# Reshaping an antibody against an integrase DNA-binding domain

The target is an integrase DNA-binding domain-containing protein from Enterobacterales, and its sequence here may cover just one domain. The binder is an antibody Fv, numbered sequentially along each chain.

Target: MLLNDFKIRSAKPTDKAYTLNDGKGLSLIISPNGVKGWRFRYQFGGKAHMISFGVYGPVSLADARRQREEAKSALANGTNPSDARKAEKIALKYPAKKYL

Starting design: VH: QVQLKQSGAELMKPGASVKISCKATGYTLSFYEIEWVKQRPGHGLEWIGEIYPATGYTNYNEKFKGKATLTADTSSNTAYMQLSSLTSEDSAVYYCARLIGVLFDKPGEPDGGFWGQGTSVTVSS VL: DIQLTQSPASLSASVGETVTITCRASGNLDNAVAWYQQKQGKSPQLLVYNADNLADGVPSRFSGSGSGTQYSLKINSLQPEDFGNYYCQHSGGFPTTFGGGTKLELK

The predicted pose of the binder on its target:
Amino acid sequence: MLLNDFKIRSAKPTDKAYTLNDGKGLSLIISPNGVKGWRFRYQFGGKAHMISFGVYGPVSLADARRQREEAKSALANGTNPSDARKAEKIALKYPAKKYL
Amino acid sequence: QVQLKQSGAELMKPGASVKISCKATGYTLSFYEIEWVKQRPGHGLEWIGEIYPATGYTNYNEKFKGKATLTADTSSNTAYMQLSSLTSEDSAVYYCARLIGVLFDKPGEPDGGFWGQGTSVTVSS
Amino acid sequence: DIQLTQSPASLSASVGETVTITCRASGNLDNAVAWYQQKQGKSPQLLVYNADNLADGVPSRFSGSGSGTQYSLKINSLQPEDFGNYYCQHSGGFPTTFGGGTKLELK
């Protein structure tokens, strides 16, 4: 069942976190505190993985779907999406000197 | 049970600013976003924007950027809208609202949608 | 922005009649439509969410339907308390918008 913004915005928190799926590995975790987090699930090297695409609000449904497609493309090319994310975090941690 | 109680009517001068409060009772404010809506006689309902109190993130209708500022204070369970540089076109009733809460893939009753009682803002000369 | 065209703008009907109010969008809403009733001097009240789900406490004579770009609110066996204004709202994209409203007057 595909998500839309109404379904996401109206999703009721409960005492335990739960998941709403958008298909093709993308899901949204509804936390008890009301935060809604994007998750992408995939297989790589024979193991299951799950990574975060951020929080609903700053990361729109369209943004999360775009990140899913980028991750699927990385998988198709033999790259672990988690490794691409680690490389991105390292680049953000040590930005170019002209921005320090 | 669940209520959104808004602050009272405001009579304002042109150029002033006003801050409208929307206090949530019966639920935790950070669980749901708060929407703000403007209603003038003969103009129907206009969506101003929304705030996600858990993160402080806001989305604005472009028409209201620079006019409205949405904030939330989770410790007092209260959302706010500030209107700046008031003109006669800002004279309206303003509502805060929360969407219905739904359990889509689980058993459970929906938690009905809620609107505040409205706050009348009148801008006079 | 997705525009909503709501019709009719006003409607007069007798108790016991069935009426239908229509909301047409300029783009696909994927059922992200809500219907509200607003009585004079009161805040809006939710009637229908996600196109066809009846909100808690709303009488079963109200029903929503539609898909894609066209949605309707139907009121069977109209009662005197159904007098007021009706609005549709979409959440099919940002910003969300409201229809222009329908004033329902009892004869």

The starting design sits over a short target helix carrying F6, K7, R9 and S10. Heavy-chain E33, E35 and E50 form salt bridges with target R9, while heavy-chain I100 and light-chain Y49, N50 and S91 gather around target F6. Heavy-chain CDR-H3 follows the target out of the helix, with V102 making backbone-to-backbone hydrogen bonds to target S10 and K12. CDR-H1 meets the target near P13, and CDR-H2 covers its Y56–P58 loop.

All structures and outcomes here are computer predictions, not measurements. Each round is compared with the parent, the best design up to that point.

## Round 1: Heavy-chain F31V and light-chain A32M

Heavy-chain F31 rests against target P13 and N33, while light-chain A32 only grazes target N4 and F6. With both changed, computed binding goes down sharply, and the model cannot place the antibody reliably. Methionine may crowd the helix, or valine may suit CDR-H1 poorly; the pair does not tell us which.

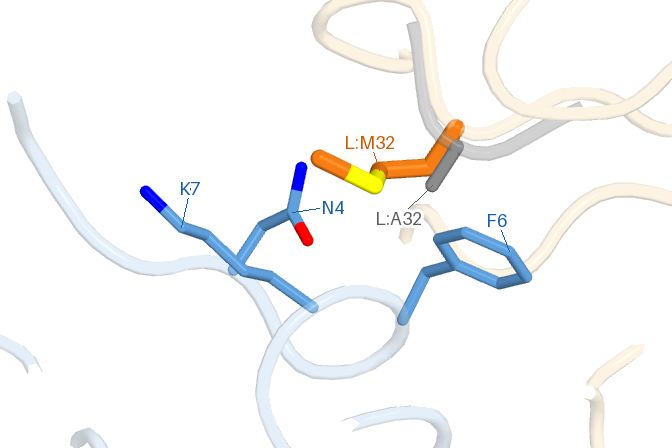
Light-chain A32M laid onto the parent's pose near target N4, F6 and K7, with the old side chain gray, the new one orange and target residues blue. Only one of the repeated predictions is pictured each time, with dashes for its possible hydrogen bonds; some don't hold up in repeat predictions, and the text doesn't count them.

## Round 2: Light-chain Y49A

Y49 is a framework residue that lies against target F6. The predicted effect of trimming it to alanine is strongly negative, and no dependable pose emerges. The tyrosine ring probably forms a wall of the pocket around F6, which a methyl group cannot replace.

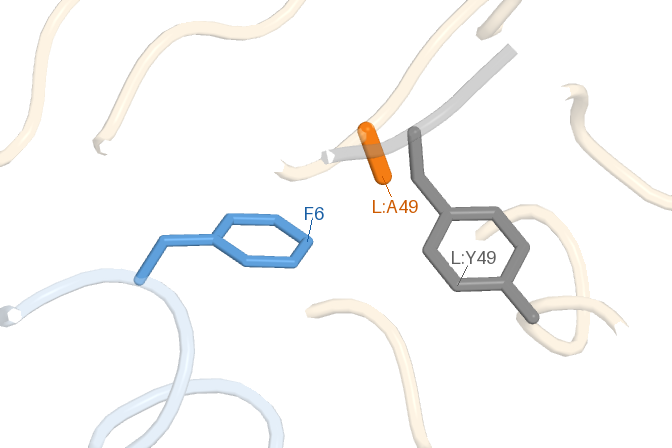
Light-chain Y49A beside target F6.

## Round 3: Heavy-chain F104Y

F104, in CDR-H3, leans on target K7. When it becomes tyrosine, computed binding goes up. Y104 keeps that contact, reaches target A11 and L20, and hydrogen-bonds to target S10. The added hydroxyl likely helps anchor the ring without sacrificing its nonpolar surface. This variant becomes the parent.

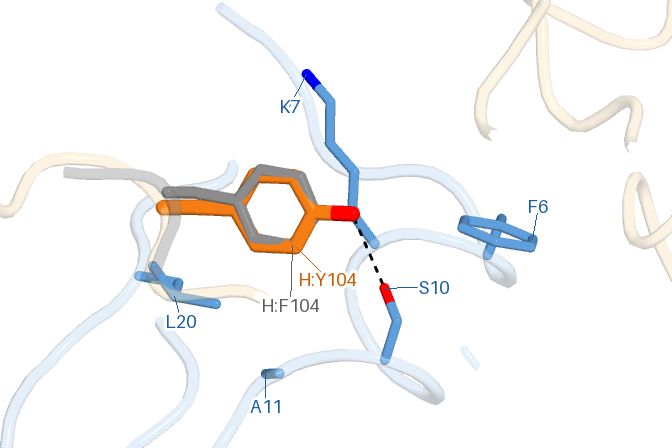
Heavy-chain F104Y among target F6, K7, S10, A11 and L20.

## Round 4: Heavy-chain Y104I

This change replaces the tyrosine that touches target K7, A11 and L20 and bonds to S10. Computed binding drops steeply, leaving the placement uncertain. Isoleucine is shorter, branched and lacks a hydroxyl. Since phenylalanine also supports a pose, the site seems to want a flat ring more than hydrophobicity alone.

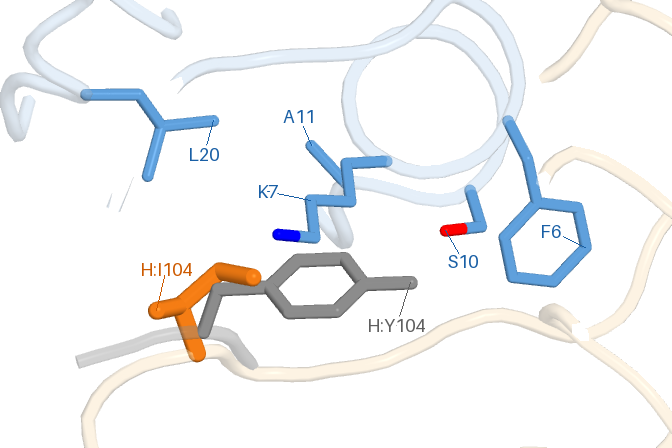
Heavy-chain Y104I with target F6, K7, S10, A11 and L20.

## Round 5: Heavy-chain I100Y and light-chain G92A

Heavy-chain I100 contacts target F6, and light-chain G92 has no consistent target partner. Together the changes have a large negative predicted effect, with no trustworthy pose to inspect. Tyrosine could overfill the space beside F6, or losing glycine could strain CDR-L3.

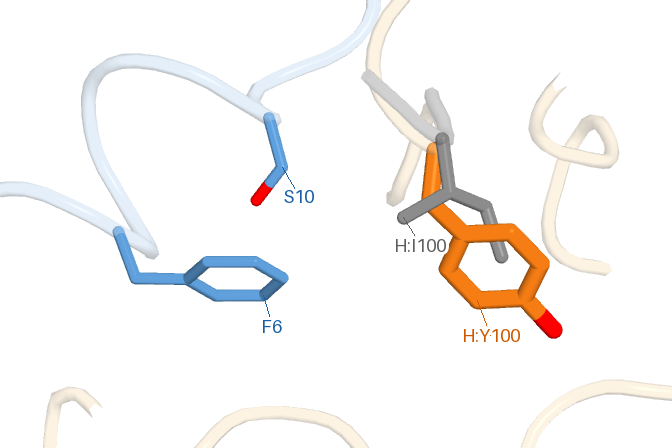
Heavy-chain I100Y near target F6 and S10.

## Round 6: Heavy-chain S30T

S30 brushes target N33 and G34 at the rim of the interface. With threonine here, computed binding is essentially unchanged. T30 makes the same faint contacts, so its extra methyl group apparently finds little to do. The parent keeps serine.

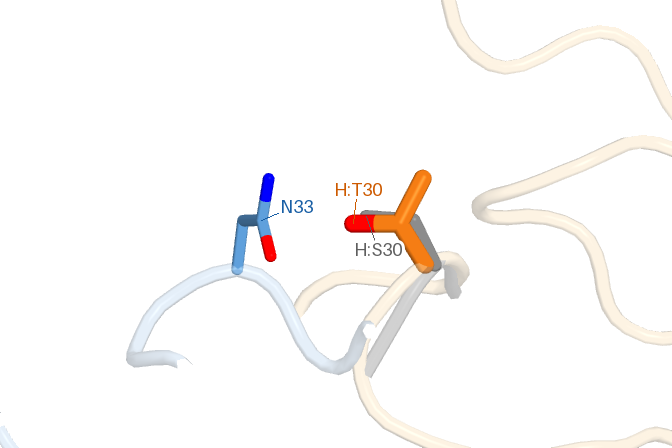
Heavy-chain S30T next to target N33.

## Round 7: Heavy-chain Y52F/G101Y

Y52 lies against target Y56 and G57, while G101 skims target S10 and K12. Computed binding goes far down, and the model settles on no clear arrangement. A bulky residue at 101 could disturb the backbone pairing of neighboring V102, though this round cannot separate that from the lost hydroxyl at 52.

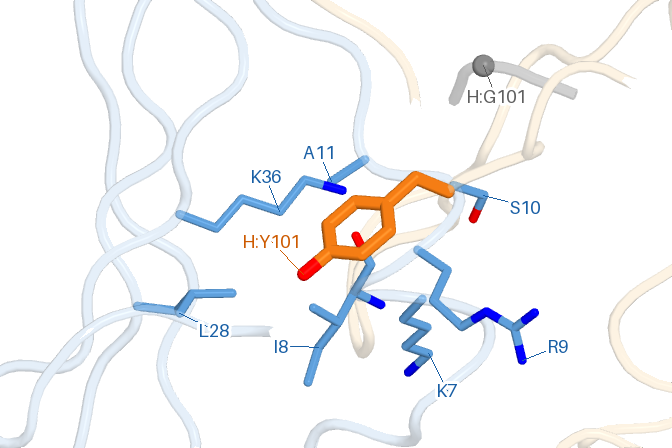
Heavy-chain G101Y overlaid on the parent's pose, with target K7 through A11, L28 and K36.

## Round 8: Light-chain D30L

D30, in CDR-L1, hydrogen-bonds through its backbone to target N4. The predicted effect of leucine is heavily negative, and the pose becomes unreliable. Leucine could in principle make the same backbone bond, so the contacts do not explain the loss. Aspartate may help shape the loop or suit this polar edge.

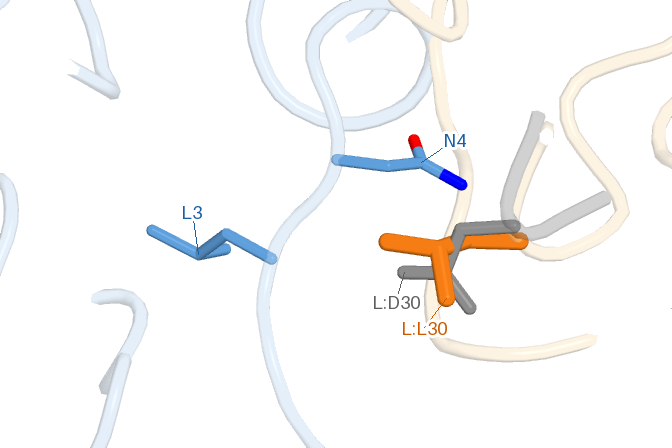
Light-chain D30L superimposed on the parent's pose near target L3 and N4.

## Round 9: Heavy-chain Y52L

Here only the tyrosine facing target Y56 and G57 changes. Computed binding falls a long way, and no convincing complex forms in the model. Glycine leaves the target backbone exposed, and a flat ring probably covers that surface better than branched leucine does.

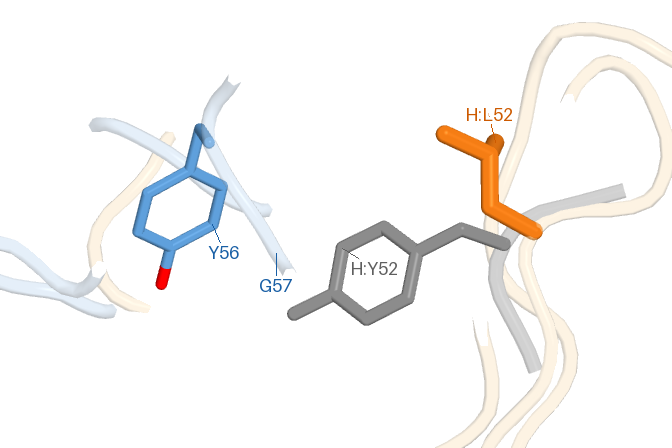
Heavy-chain Y52L laid onto the parent's pose beside target Y56 and G57.

## Round 10: Heavy-chain F31K

F31 sits against target P13 and N33. Swapping it for lysine has a positive predicted effect. K31 only lightly touches target P13, P32, N33 and G34, but contacts move elsewhere. Heavy-chain Y57 gains a hydrogen bond to the backbone of target G57, and heavy-chain L99 reaches target F6 and S10. Meanwhile heavy-chain Y32, Y52 and I100 lose touch with target K12, G57 and F6, respectively.

A flexible, polar side chain at the rim may let the antibody settle better, although the contacts show no single cause. K31 joins Y104 in the parent.

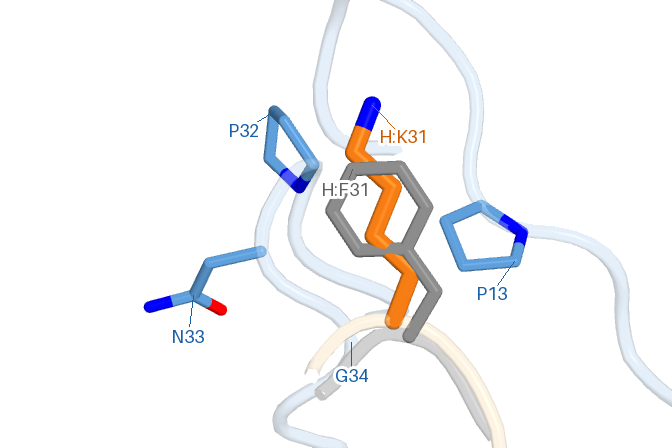
Heavy-chain F31K with target P13, P32, N33 and G34.

## Round 11: Light-chain G93S

G93, in CDR-L3, makes glancing contact with target D5. Adding a serine side chain sends computed binding down sharply. S93 still only grazes D5, while the pose shifts and heavy-chain L99 parts from target S10. The loop may need a backbone shape that glycine adopts more easily.

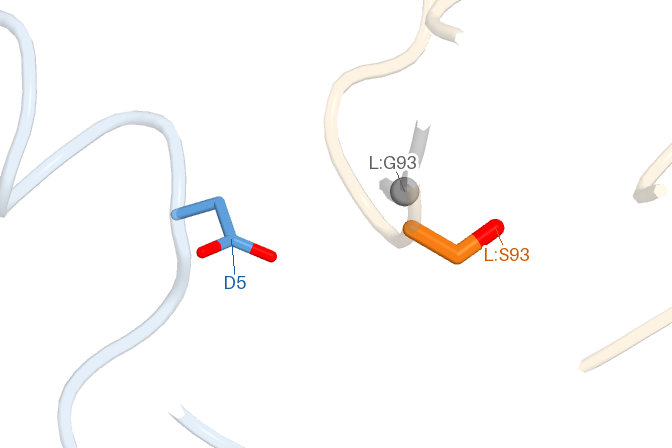
Light-chain G93S beside target D5.

## Round 12: Heavy-chain V102I and light-chain S91A

Heavy-chain V102 pairs its backbone with target S10 and K12. Light-chain S91 touches target F6 and hydrogen-bonds to R9. The combined predicted effect is strongly negative.

I102 keeps the pairing and adds contact with target F6 and S10, and A91 still touches F6 and bonds to R9 through its backbone. However, heavy-chain E33 leaves target R9 for a salt bridge with target K36, and heavy-chain K106 loses target Y18. Disruption around R9 plausibly outweighs the added packing, but neither change can be singled out.

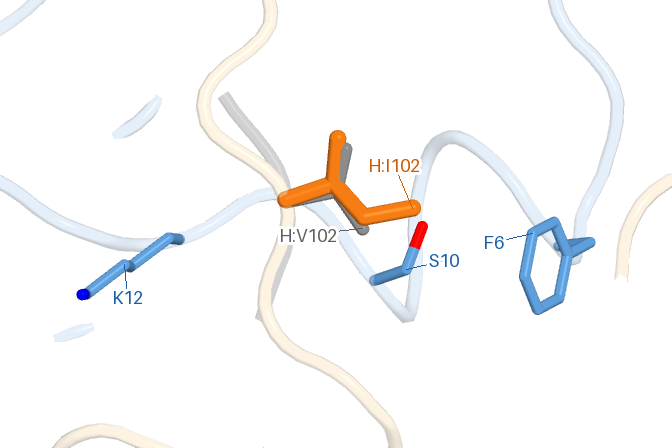
Heavy-chain V102I with target F6, S10 and K12.

## Round 13: Heavy-chain E50D and light-chain S91D

Both original residues engage target R9, heavy-chain E50 by a salt bridge and light-chain S91 by a hydrogen bond. With aspartate at both, computed binding goes down steeply and the pose is unresolved. The shorter D50 may fall short of R9, or D91 may put an unwelcome charge near target F6 and D5.

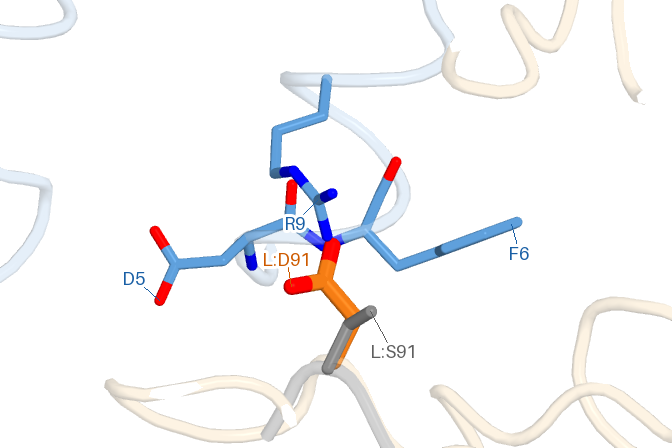
Light-chain S91D overlaid on the parent's pose near target D5, F6 and R9.

## Round 14: Heavy-chain Y52V

In the current parent, Y52 contacts target Y56. Valine brings a large negative predicted effect. The antibody adopts a different pose, with V52 against target Y18 and L20. Alongside the leucine result, this suggests that an aliphatic side chain cannot hold CDR-H2 at its original site.

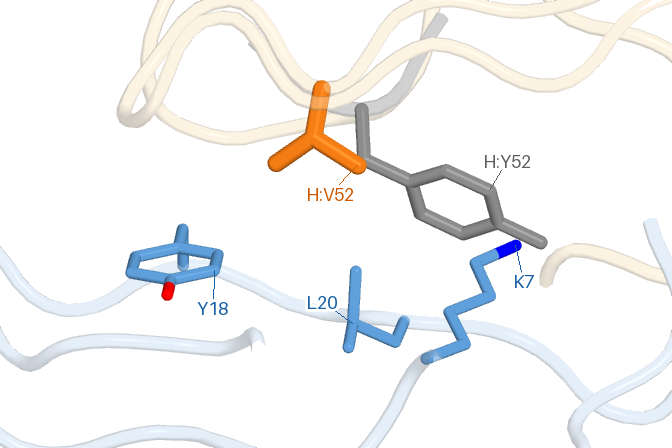
Heavy-chain Y52V, with the old binder laid onto the new pose, near target K7, Y18 and L20.

## Round 15: Heavy-chain Y52F and light-chain F94R

Heavy-chain Y52 touches target Y56, and light-chain F94 lies against target D5 and R9. Computed binding goes up by a wide margin.

F52 covers target Y56 and G57. R94 forms a salt bridge with target D5 and a hydrogen bond to Y56, despite sitting near the like-charged R9. Heavy-chain I100 regains target F6, and light-chain D30 and N50 add contacts with target N4, while heavy-chain Y57 loses its hydrogen bond and L99 leaves target S10.

Giving D5 a charged partner is an appealing explanation, but neither change is tested alone. Both enter the parent. Phenylalanine can evidently work at 52, which makes G101Y the likelier problem in round 7.

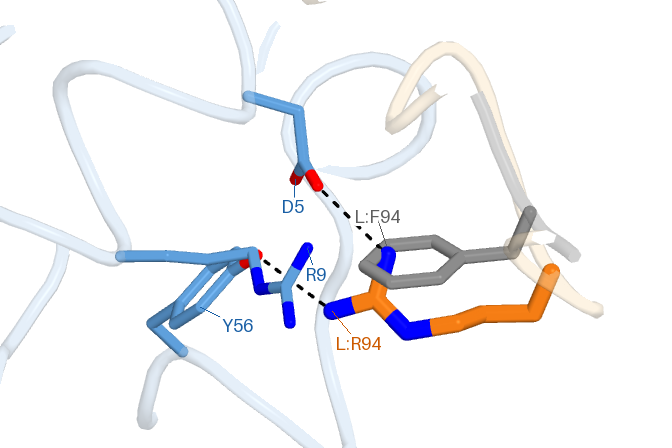
Light-chain F94R with target D5, R9 and Y56.

## Round 16: Heavy-chain E33Y

E33 lies against target R9 and forms a salt bridge with it. The predicted effect of tyrosine is large and negative. Y33 touches target R9 and Y56 but cannot supply the charge. Heavy-chain F52 moves from target Y56 and G57 to G34 and V35, and heavy-chain L99 loses target F6. The new ring probably both weakens the hold on R9 and displaces F52.

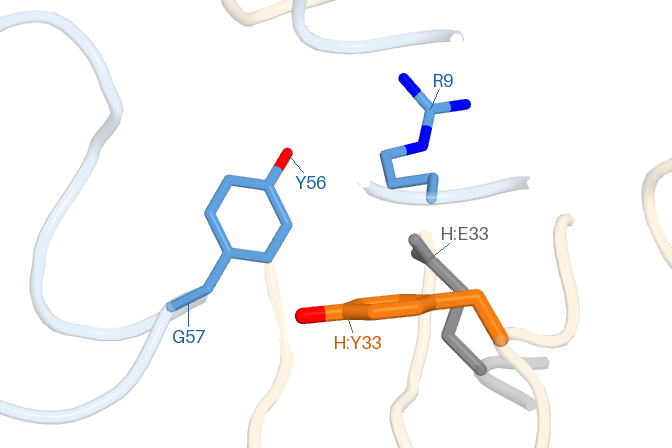
Heavy-chain E33Y among target R9, Y56 and G57.

## Round 17: Heavy-chain E33Y/I100V

The change to E33, the salt-bridge partner of target R9, now comes with a shortening of I100, which contacts target F6. Computed binding goes down against the parent, though less severely than with E33Y alone.

Y33 again touches target R9 and Y56, and heavy-chain F52 is again displaced. V100 stays with target F6, as does heavy-chain L99, while light-chain S91 loses a hydrogen bond to target D5. Valine may leave room to absorb the shift, but it does not replace the salt bridge.

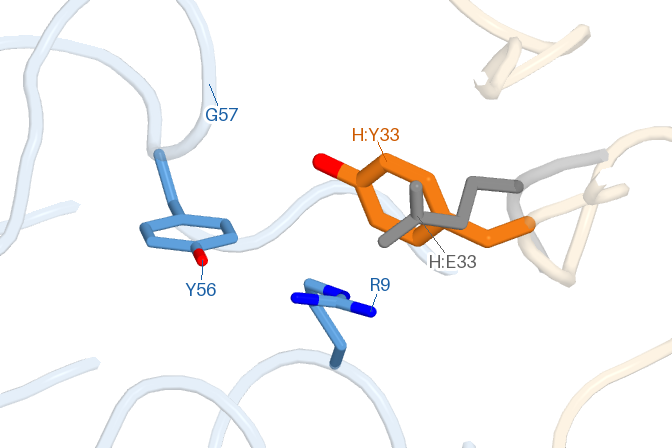
Heavy-chain E33Y in the double variant, with target R9, Y56 and G57.

## The final design

The best design comes from round 15 and carries heavy-chain F31K/Y52F/F104Y and light-chain F94R. Its computed binding is far above the start's, and its interface is predicted with confidence.

Final design: VH: QVQLKQSGAELMKPGASVKISCKATGYTLSKYEIEWVKQRPGHGLEWIGEIFPATGYTNYNEKFKGKATLTADTSSNTAYMQLSSLTSEDSAVYYCARLIGVLYDKPGEPDGGFWGQGTSVTVSS VL: DIQLTQSPASLSASVGETVTITCRASGNLDNAVAWYQQKQGKSPQLLVYNADNLADGVPSRFSGSGSGTQYSLKINSLQPEDFGNYYCQHSGGRPTTFGGGTKLELK

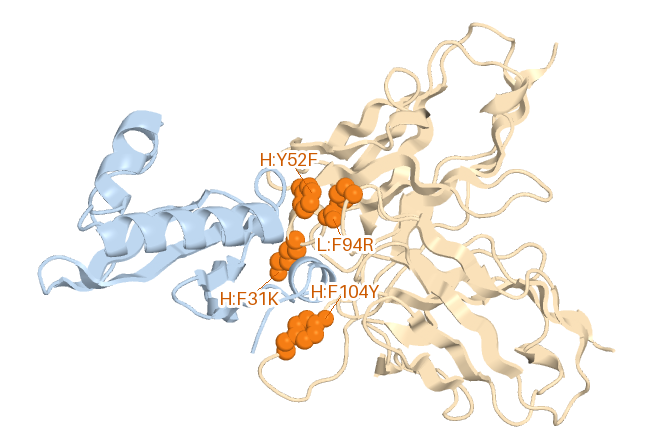
The whole final complex, with the target pale blue, the binder pale orange and side chains that differ from the start as orange spheres.

## What this target wants

The predictions favor a binder that matches the chemistry of the target's short helix. Target R9 wants acidic partners, supplied by heavy-chain E33 and E35. Target F6 wants a largely nonpolar pocket, built from light-chain Y49 and heavy-chain L99 and I100. Target D5 pairs with light-chain R94, a change favored together with heavy-chain F52.

Around that core, the predictions favor an aromatic ring at heavy-chain 52 against target Y56 and G57, and tyrosine at heavy-chain 104 to cover target K7 and bond to S10. Heavy-chain V102 maintains the backbone pairing with target S10 and K12. At the rim, lysine is preferred to phenylalanine at heavy-chain 31.

They argue against aliphatic replacements at heavy-chain 52 and 104, trading heavy-chain E33 for a ring, stripping light-chain Y49, putting leucine at light-chain 30, and enlarging light-chain G93. Heavy-chain E50 and G101 and light-chain S91 and G92 also deserve caution, though they were changed only in pairs.